User: What is the target, and where does the binder sit?

Model: The target is ribosome-binding factor A from Planctomycetota. An antibody Fv sits across helices and loops rich in arginine.

User: Here are the sequences, numbered sequentially along each chain.

Target: MSSRRLLKAAEAIREVVANAIVTEVRDPRVRDVTVIGVEVSPDMREAKVKVSVMGDETQKNLSLRGLQNSAGFLQSKIANRMDTRYTPKLRFEVDRGQENAMTVSEILARIQQEKEGATDDRDQNDSGEDATPHSND

Starting Fv: VH: EVQLVQSGAEVKKPGESLKISCKGSGYDIINSQIGWVRQMPGKGLEWMGLIRLVSSDTEYSPSFQGQVTISADKSITTAYLQWSSLKASDTAMYYCARENYDDPMTIDSWGQGTLVTVSS VL: DIVMTQTPLSSPVTLGQPASISCRSSQSLESEIDDNALSWLQQRPGQPPRLLIYEGTNRFSGVPDRFSGSGAGTDFTLKISRVEAEDVGVYYCMQNKKNPITFGGGTKVEIK

Predicted structure:
Amino acid sequence: MSSRRLLKAAEAIREVVANAIVTEVRDPRVRDVTVIGVEVSPDMREAKVKVSVMGDETQKNLSLRGLQNSAGFLQSKIANRMDTRYTPKLRFEVDRGQENAMTVSEILARIQQEKEGATDDRDQNDSGEDATPHSND
Amino acid sequence: EVQLVQSGAEVKKPGESLKISCKGSGYDIINSQIGWVRQMPGKGLEWMGLIRLVSSDTEYSPSFQGQVTISADKSITTAYLQWSSLKASDTAMYYCARENYDDPMTIDSWGQGTLVTVSS
Amino acid sequence: DIVMTQTPLSSPVTLGQPASISCRSSQSLESEIDDNALSWLQQRPGQPPRLLIYEGTNRFSGVPDRFSGSGAGTDFTLKISRVEAEDVGVYYCMQNKKNPITFGGGTKVEIK
């Protein structure tokens, strides 16, 4: 269980990093990245920034390299925001849990589309029910 | 319960080396740093530096950088403060203290002190 | 370094009467993340320091309720509501907001 102080630090880091990724980071490898969580070490020396990256493993690795290349910039913004005894060093990790959920959702959507498209030449009422939008983040 | 037990009093001559110890129990080394504090006779408290037990990383107050060495043996949960060449001005009481860097952030336990007397 | 200024230097009090000790820091000890990083320590004659109050206002475990801390930011106060003989000693404020950790100069509490 994280302390209140550590939770405040994690939220501040998440806000700074999430905003900077959208508005200030220029590295083209950093795209389609969402910050999904931050964990701060008890001594405030390290912070793990979990991200979701759209794409295959190649894109994930490119985005991680881009985030690491931006770490100094992000670190300085966090230092200015936090004003604490230690400013945590950032580490970026790809979260696999949300990725798994999207994969299952994509499979279900495909199965739904295949059922709708696999009419067996019987007259089927064209009631116009479209495939439910796929889970696309 | 956190306990810090320090090595006994020392009487030394200028130029001699010394290593004093602080053995801890009852705390989680992941969240703990051991700090060293000097109290010169009749004076207040001065923070000398710290060591993180889990990593052995040290930090020193600028006033003590290069004057002492802080080290630890985490296998026995013991921190050390050492001098390579004592001076008469090193005569003081030396305390170790456990710095809990979790919430709440505190210095919540102090050793009994080690009196170091340096005289010719 | 954050300078900690403590007043008075000496506080002689009549047994059973209140005592009040002030501590001022040269920089704020609070932020969005940190609560006030201010502690009060008691050092009885011949003994090591002992934590009384942390984060400006919170009594440490085992500390009698006659001790209370107040203040925020740069101005902090330790109060002893009714001084007892065992309260004789030197009291220090201490900040751990920034390295190096720094202490106030101490306030000697004694029975007059």
């Amino acid at each position: 269980m994280s302390s209140r102080r550590l939770l405040k630090a994690a939220e501040a880091i998440r806000e700074v990093v999430a905003n900077a990724i959208v508005t200030e980071v220029r590295d083209p490898r950093v795209r389609d990245v969402t910050v999904i969580g931050v964990e701060v070490s008890p001594d405030m020396r390290e912070a793990k920034v979990k991200v979701s990256v759209m794409g295959d493993e190649t894109q994930k690795n490119l985005s991680l390299r881009g985030l690491q290349n931006s770490a100094g910039f992000l670190q300085s913004k966090i230092a200015n925001r936090m004003d604490t005894r230690y400013t945590p060093k950032l580490r970026f990790e790809v979260d696999r849990g949300q990725e798994n959920a999207m994969t299952v959702s994509e499979i279900l959507a495909r199965i739904q589309q295949e059922k709708e498209g696999a009419t067996d030449d019987r007259d089927q009422n064209d009631s116009g029910e479209d495939a439910t939008p796929h889970s696309n983040d | 319960e956190v306990q810090l037990v320090q090595s006994g009093a020392e009487v030394k001559k200028p130029g001699e080396s010394l290593k004093i110890s602080c053995k801890g129990s009852g705390y989680d080394i992941i969240n703990s740093q051991i700090g060293w504090v000097r109290q010169m006779p009749g004076k207040g408290l001065e923070w000398m530096g710290l060591i993180r037990l889990v990593s052995s990383d040290t930090e020193y107050s600028p006033s003590f950088q290069g004057q002492v060495t802080i080290s630890a043996d985490k296998s026995i949960t013991t921190a050390y403060l050492q001098w390579s060449s004592l001076k008469a001005s090193d005569t003081a009481m030396y305390y170790c203290a456990r710095e809990n860097y979790d919430d709440p952030m505190t210095i919540d336990s102090w050793g009994q002190g080690t009196l170091v007397t340096v005289s010719s | 370094d954050i300078v900690m200024t403590q007043t008075p230097l000496s506080s002689p009090v009549t047994l059973g009467q209140p005592a009040s000790i002030s501590c001022r820091s040269s920089q704020s000890l609070e932020s969005e993340i940190d609560d006030n990083a201010l502690s009060w320590l008691q050092q009885r004659p011949g003994q090591p320091p002992r934590l009384l109050i942390y984060e400006g206002t919170n009594r440490f475990s085992g500390v009698p309720d006659r001790f209370s801390g107040s203040g925020a930011g740069t101005d902090f106060t330790l109060k002893i509501s009714r001084v007892e003989a065992e309260d004789v000693g030197v009291y220090y404020c201490m900040q751990n907001k920034k390295n190096p950790i720094t202490f106030g100069g101490g306030t000697k509490v004694e029975i007059k």

How should I read each round?

Model: The structures are modelled, so every effect on binding is a prediction rather than a measurement. Each variant is compared with the parent, the best design so far.

User: What does light E30Y do?

Model: Predicted binding is improved, and the change is kept. The glutamate has no steady contact, and tyrosine only grazes target D83. Removing a negative charge near that aspartate may help, though contacts also shift elsewhere.

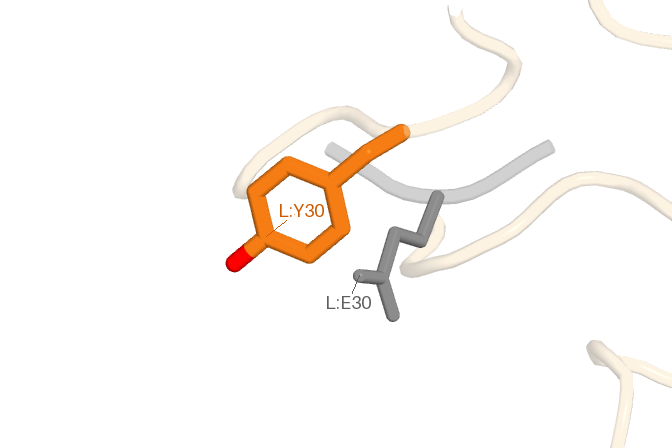
Light E30Y, with the old side chain gray and the new orange; target residues, blue in close-ups, are too distant to appear. The close-ups each come from a single predicted structure, whose polar contacts are dashed; the text follows the consensus of the predictions, so the two can differ.

User: What about heavy D103Y with light K97I?

Model: Predicted affinity falls sharply, so the parent stays. Heavy Y103 trades contact with target S3 for a hydrogen bond to R4. Light I97 keeps its backbone bond to target R85 but loses the lysine's salt bridge and hydrogen bond to D83. That loss is a plausible cause, although neither change is tested alone.

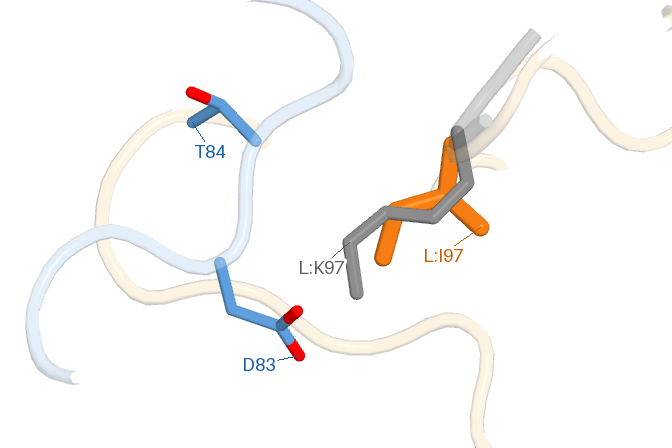
Light K97I beside target D83 and T84.

User: And heavy Y101H?

Model: Predicted binding is essentially unchanged, and tyrosine stays. Histidine gives up contact with target Y86 and hydrogen-bonds to the P42 backbone instead, while still touching R5 and D43. The exchange appears roughly even.

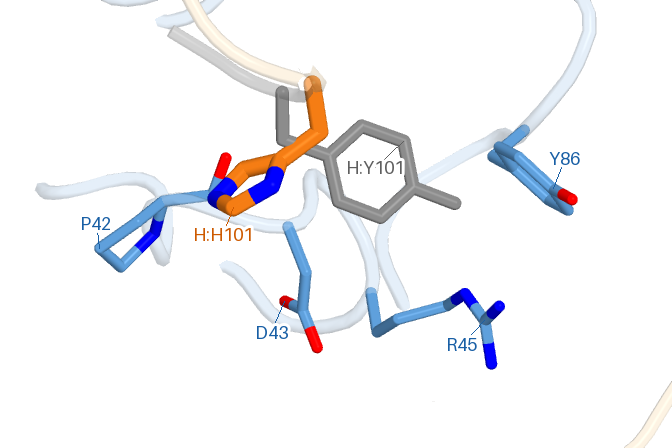
Heavy Y101H among target P42, D43, R45 and Y86.

User: How does light I33F fare?

Model: The modelled interaction gets weaker, so isoleucine remains. It nestles against target K8, A9, M82 and T84. Phenylalanine reaches A12 as well, but light E32 loses its packing against target R81, and light K97 its bond to the target D83 backbone. The larger ring may displace its neighbours.

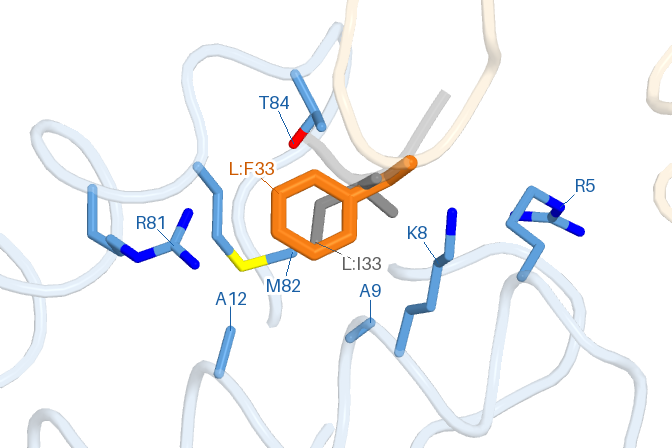
Light I33F with target K8, A9, A12, M82 and T84.

User: What happens with light S31N and light A37S?

Model: Predicted affinity rises, and both enter the parent. Light S31 only skims the target, whereas asparagine rests against target D83 and T84 and hydrogen-bonds to the D83 backbone. Light position 37 has no steady contact either way, so the longer amide is the likelier contributor, though the pair is not separated.

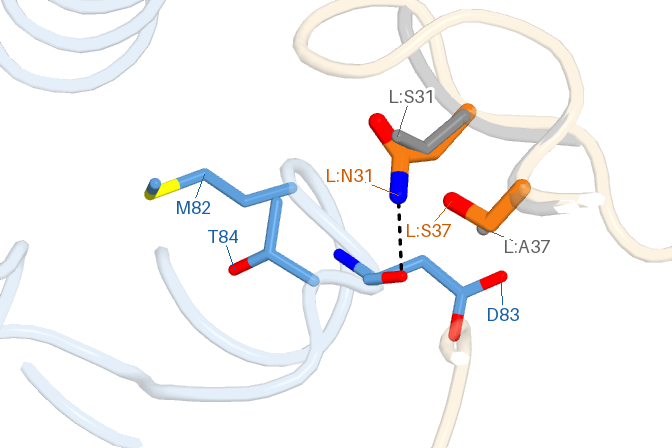
Light S31N and A37S, with target M82, D83 and T84.

User: And light I33S?

Model: Predicted binding is greatly reduced, and the change is dropped. The Fv no longer has a reliable placement on the target. Small, polar serine presumably cannot replace isoleucine's nonpolar packing around target A9 and M82.

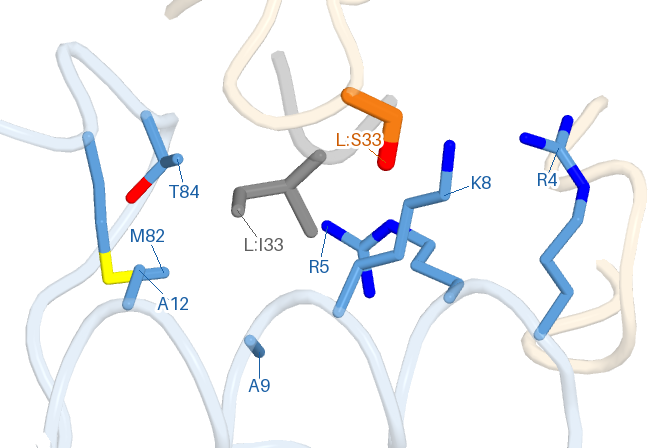
Light I33S near target K8, A9, M82 and T84.

User: What about heavy R52H with light I101E?

Model: Predicted affinity holds about level, so neither is adopted. Histidine replaces a like-charge encounter with target R45 by a hydrogen bond, and glutamate adds a salt bridge to target R85. However, heavy E59 and E99 lose their bridges to those same arginines, which may cancel the gains.

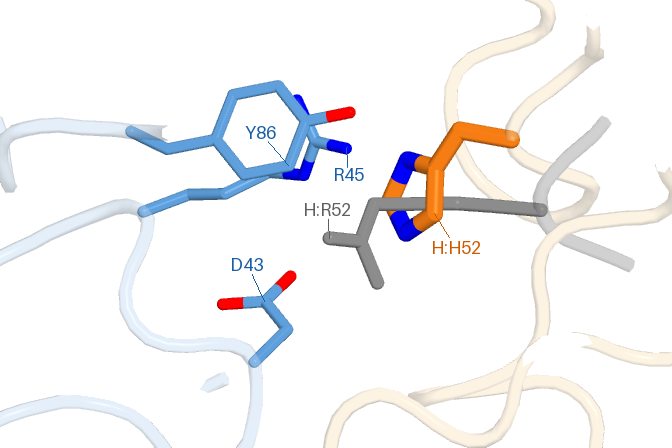
Heavy R52H beside target D43, R45 and Y86.

User: Light N99D with light I101W?

Model: The modelled interaction is about as strong as before, and the parent stands. Aspartate swaps a hydrogen bond to target R85 for a salt bridge and bonds to target Y86, which loses contact with heavy E59. Tryptophan only brushes target R85, where isoleucine packs against it.

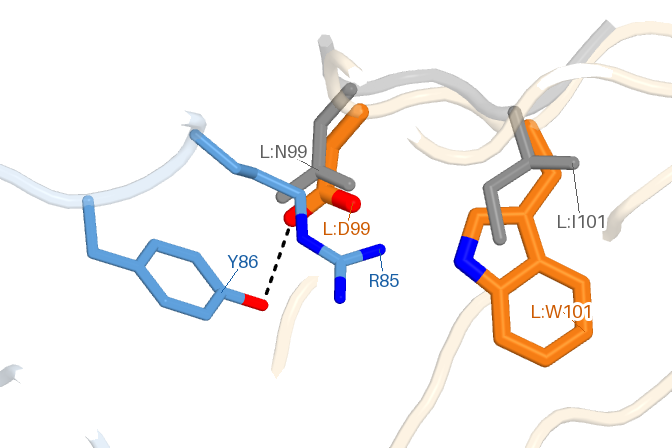
Light N99D and I101W with target R85 and Y86.

User: What does heavy L50D do?

Model: It leaves predicted binding about the same and is not kept. Leucine hardly reaches target R85 and Y86, while aspartate forms a salt bridge with R85. Heavy E59 loses its hydrogen bond to target Y86, and the cost of stripping water from a new charge may also offset the bridge.

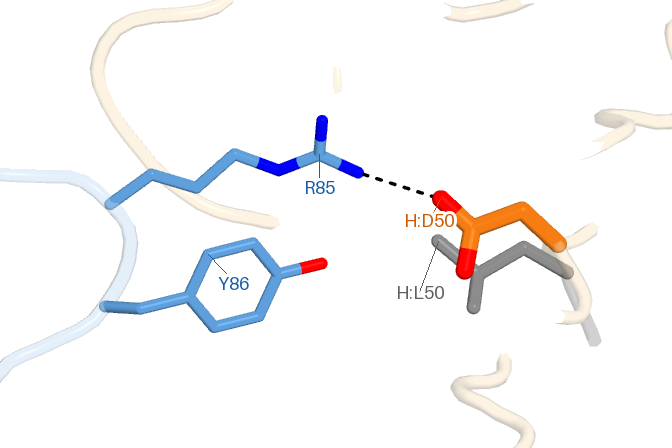
Heavy L50D near target R85 and Y86.

User: And light N99D alone?

Model: Predicted affinity is effectively unchanged, so asparagine stays. Its hydrogen bond to target R85 again becomes a salt bridge. That arginine already pairs with heavy E99 in the parent, so another acid may have little to add.

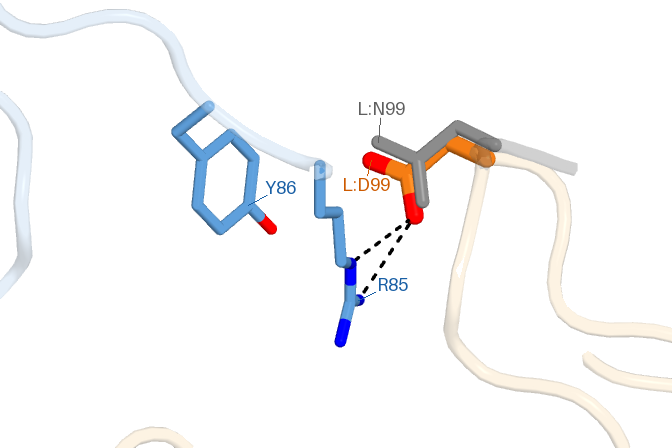
Light N99D beside target R85 and Y86.

User: How about light N31R?

Model: Predicted affinity decreases steeply, and the parent is retained. No dependable bound arrangement emerges. Although target D83 is acidic, asparagine bonds to its backbone, and arginine is probably too long to reproduce that close fit.

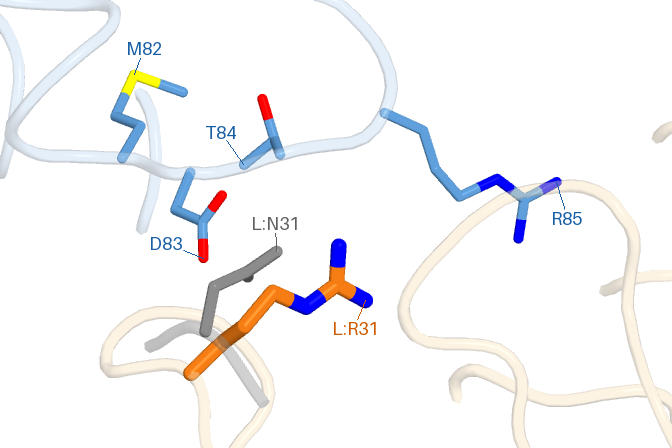
Light N31R with target M82, D83, T84 and R85.

User: Heavy R52H together with light N31Y?

Model: The modelled interaction gets much weaker, and both are discarded. The complex is too uncertain to read new contacts. Since heavy R52H is tolerated in an earlier pairing, suspicion falls on the bulky ring replacing asparagine against target D83 and T84.

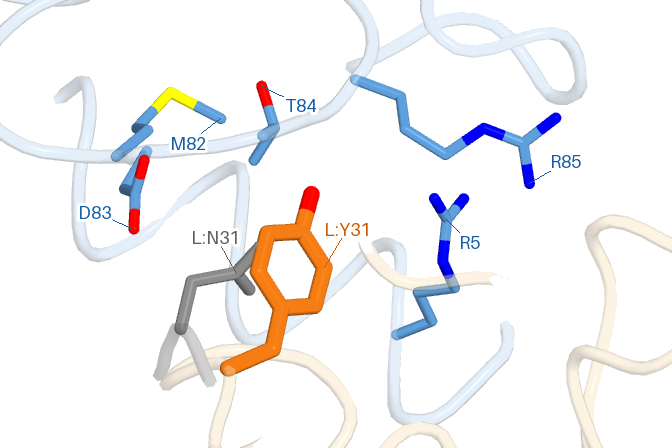
Light N31Y near target M82, D83, T84 and R85.

User: What about heavy Y101F with light I33W?

Model: Predicted binding is heavily reduced, so neither carries forward. The Fv cannot be placed with confidence. Heavy Y101, beside target D43, loses only its hydroxyl, whereas tryptophan may overfill the patch around target A9 and M82. That fits the light I33F result, but this round cannot apportion blame.

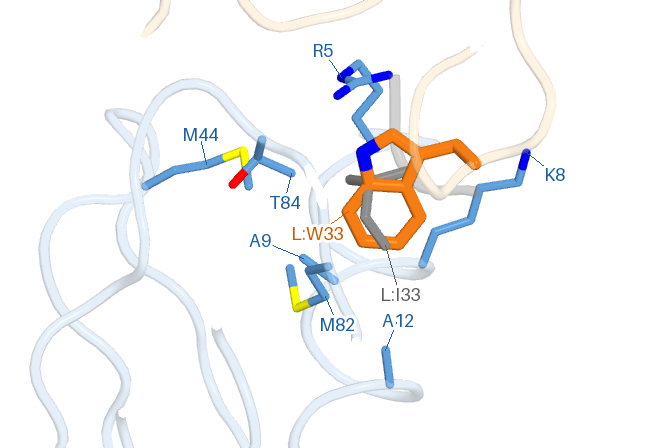
Light I33W among target K8, A9, A12, M82 and T84.

User: And heavy M105N?

Model: Predicted affinity increases, making this the parent. Methionine lies against target R5 and R85, and asparagine keeps only R5. Nearby, heavy D102 gains packing against target S3 and a hydrogen bond to the R5 backbone, while heavy R52 regains a salt bridge with target D43. The shorter side chain may let CDR-H3 settle more favourably.

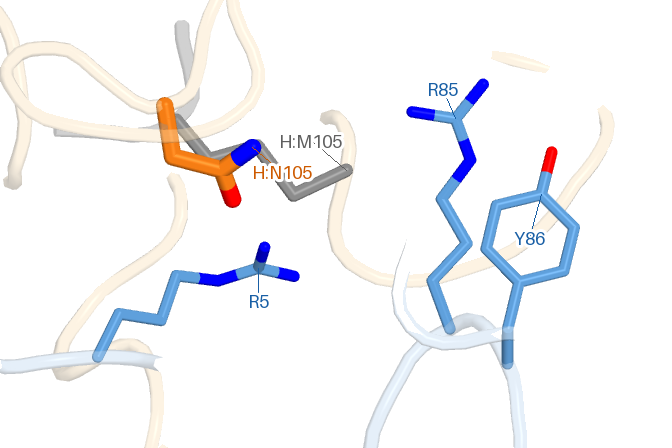
Heavy M105N with target R5, R85 and Y86.

User: What do heavy R52Y and heavy D102H do?

Model: Predicted affinity falls, and both are set aside. Tyrosine hydrogen-bonds to target R45 but forfeits the salt bridge to D43. Histidine touches target P42, abandoning the aspartate's hydrogen bonds to S3 and R5. Either loss could matter.

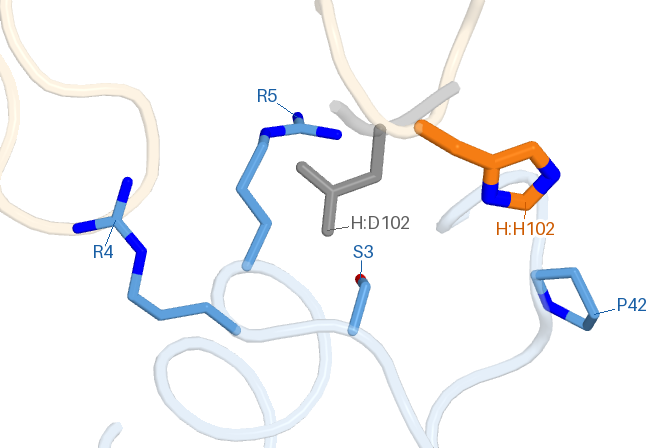
Heavy D102H near target S3, R4, R5 and P42.

User: And light I33M with light I101Y?

Model: The modelled interaction becomes far weaker, so the parent stays. No trustworthy placement shows what replaces the isoleucines' packing. Light position 101, beside target R85, tolerates other residues in earlier pairs, which suggests that flexible methionine is a poor substitute for branched light I33.

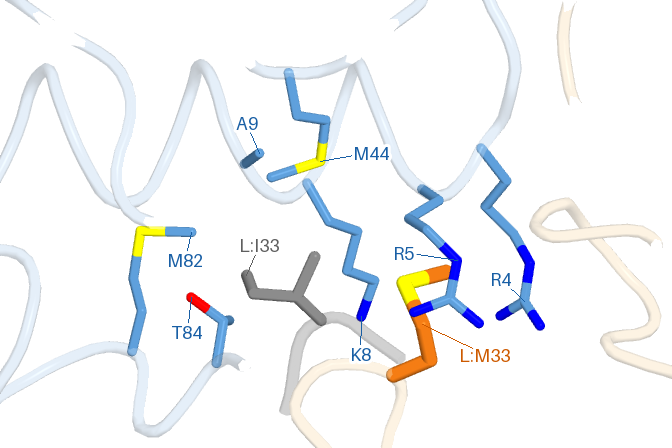
Light I33M with target K8, A9, M82 and T84.

User: Which design is best overall?

Model: The one carrying light E30Y, S31N and A37S with heavy M105N. Its predicted binding is greatly improved over the start, and its interface is modelled with confidence.

Final Fv: VH: EVQLVQSGAEVKKPGESLKISCKGSGYDIINSQIGWVRQMPGKGLEWMGLIRLVSSDTEYSPSFQGQVTISADKSITTAYLQWSSLKASDTAMYYCARENYDDPNTIDSWGQGTLVTVSS VL: DIVMTQTPLSSPVTLGQPASISCRSSQSLYNEIDDNSLSWLQQRPGQPPRLLIYEGTNRFSGVPDRFSGSGAGTDFTLKISRVEAEDVGVYYCMQNKKNPITFGGGTKVEIK

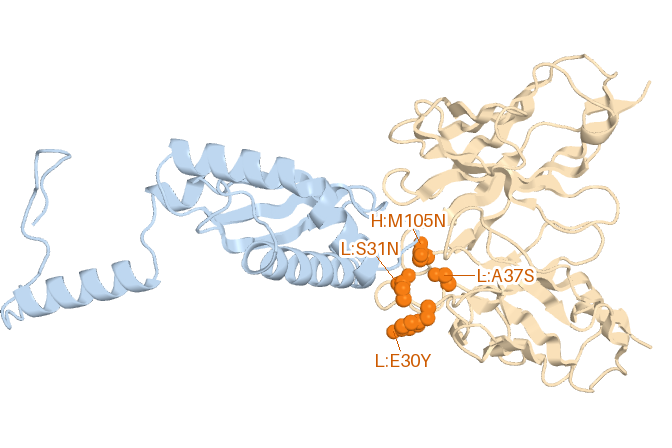
The whole complex, with the target pale blue, the binder pale orange and side chains differing from the start as orange spheres.

User: What does this target want from a binder?

Model: The predictions favour a close fit in CDR-L1: isoleucine at light 33 against target K8, A9, M82 and T84, asparagine at light 31 for the target D83 backbone, and tyrosine over glutamate at light 30. In CDR-H3, they favour asparagine at heavy 105, with heavy D102 bonding to target S3 and R5.

Complementary charges surround these contacts. Light E32, D34 and K97 pair with target R81, R5 and D83, respectively, and heavy R52, E59 and E99 with target D43, R45 and R85. Extra acids around target R85 bring no clear predicted gain.

The predictions argue against shrinking or enlarging light I33 and against bulky residues at light 31. Less certainly, because the evidence comes from paired changes, they also discourage replacing light K97 or heavy D102.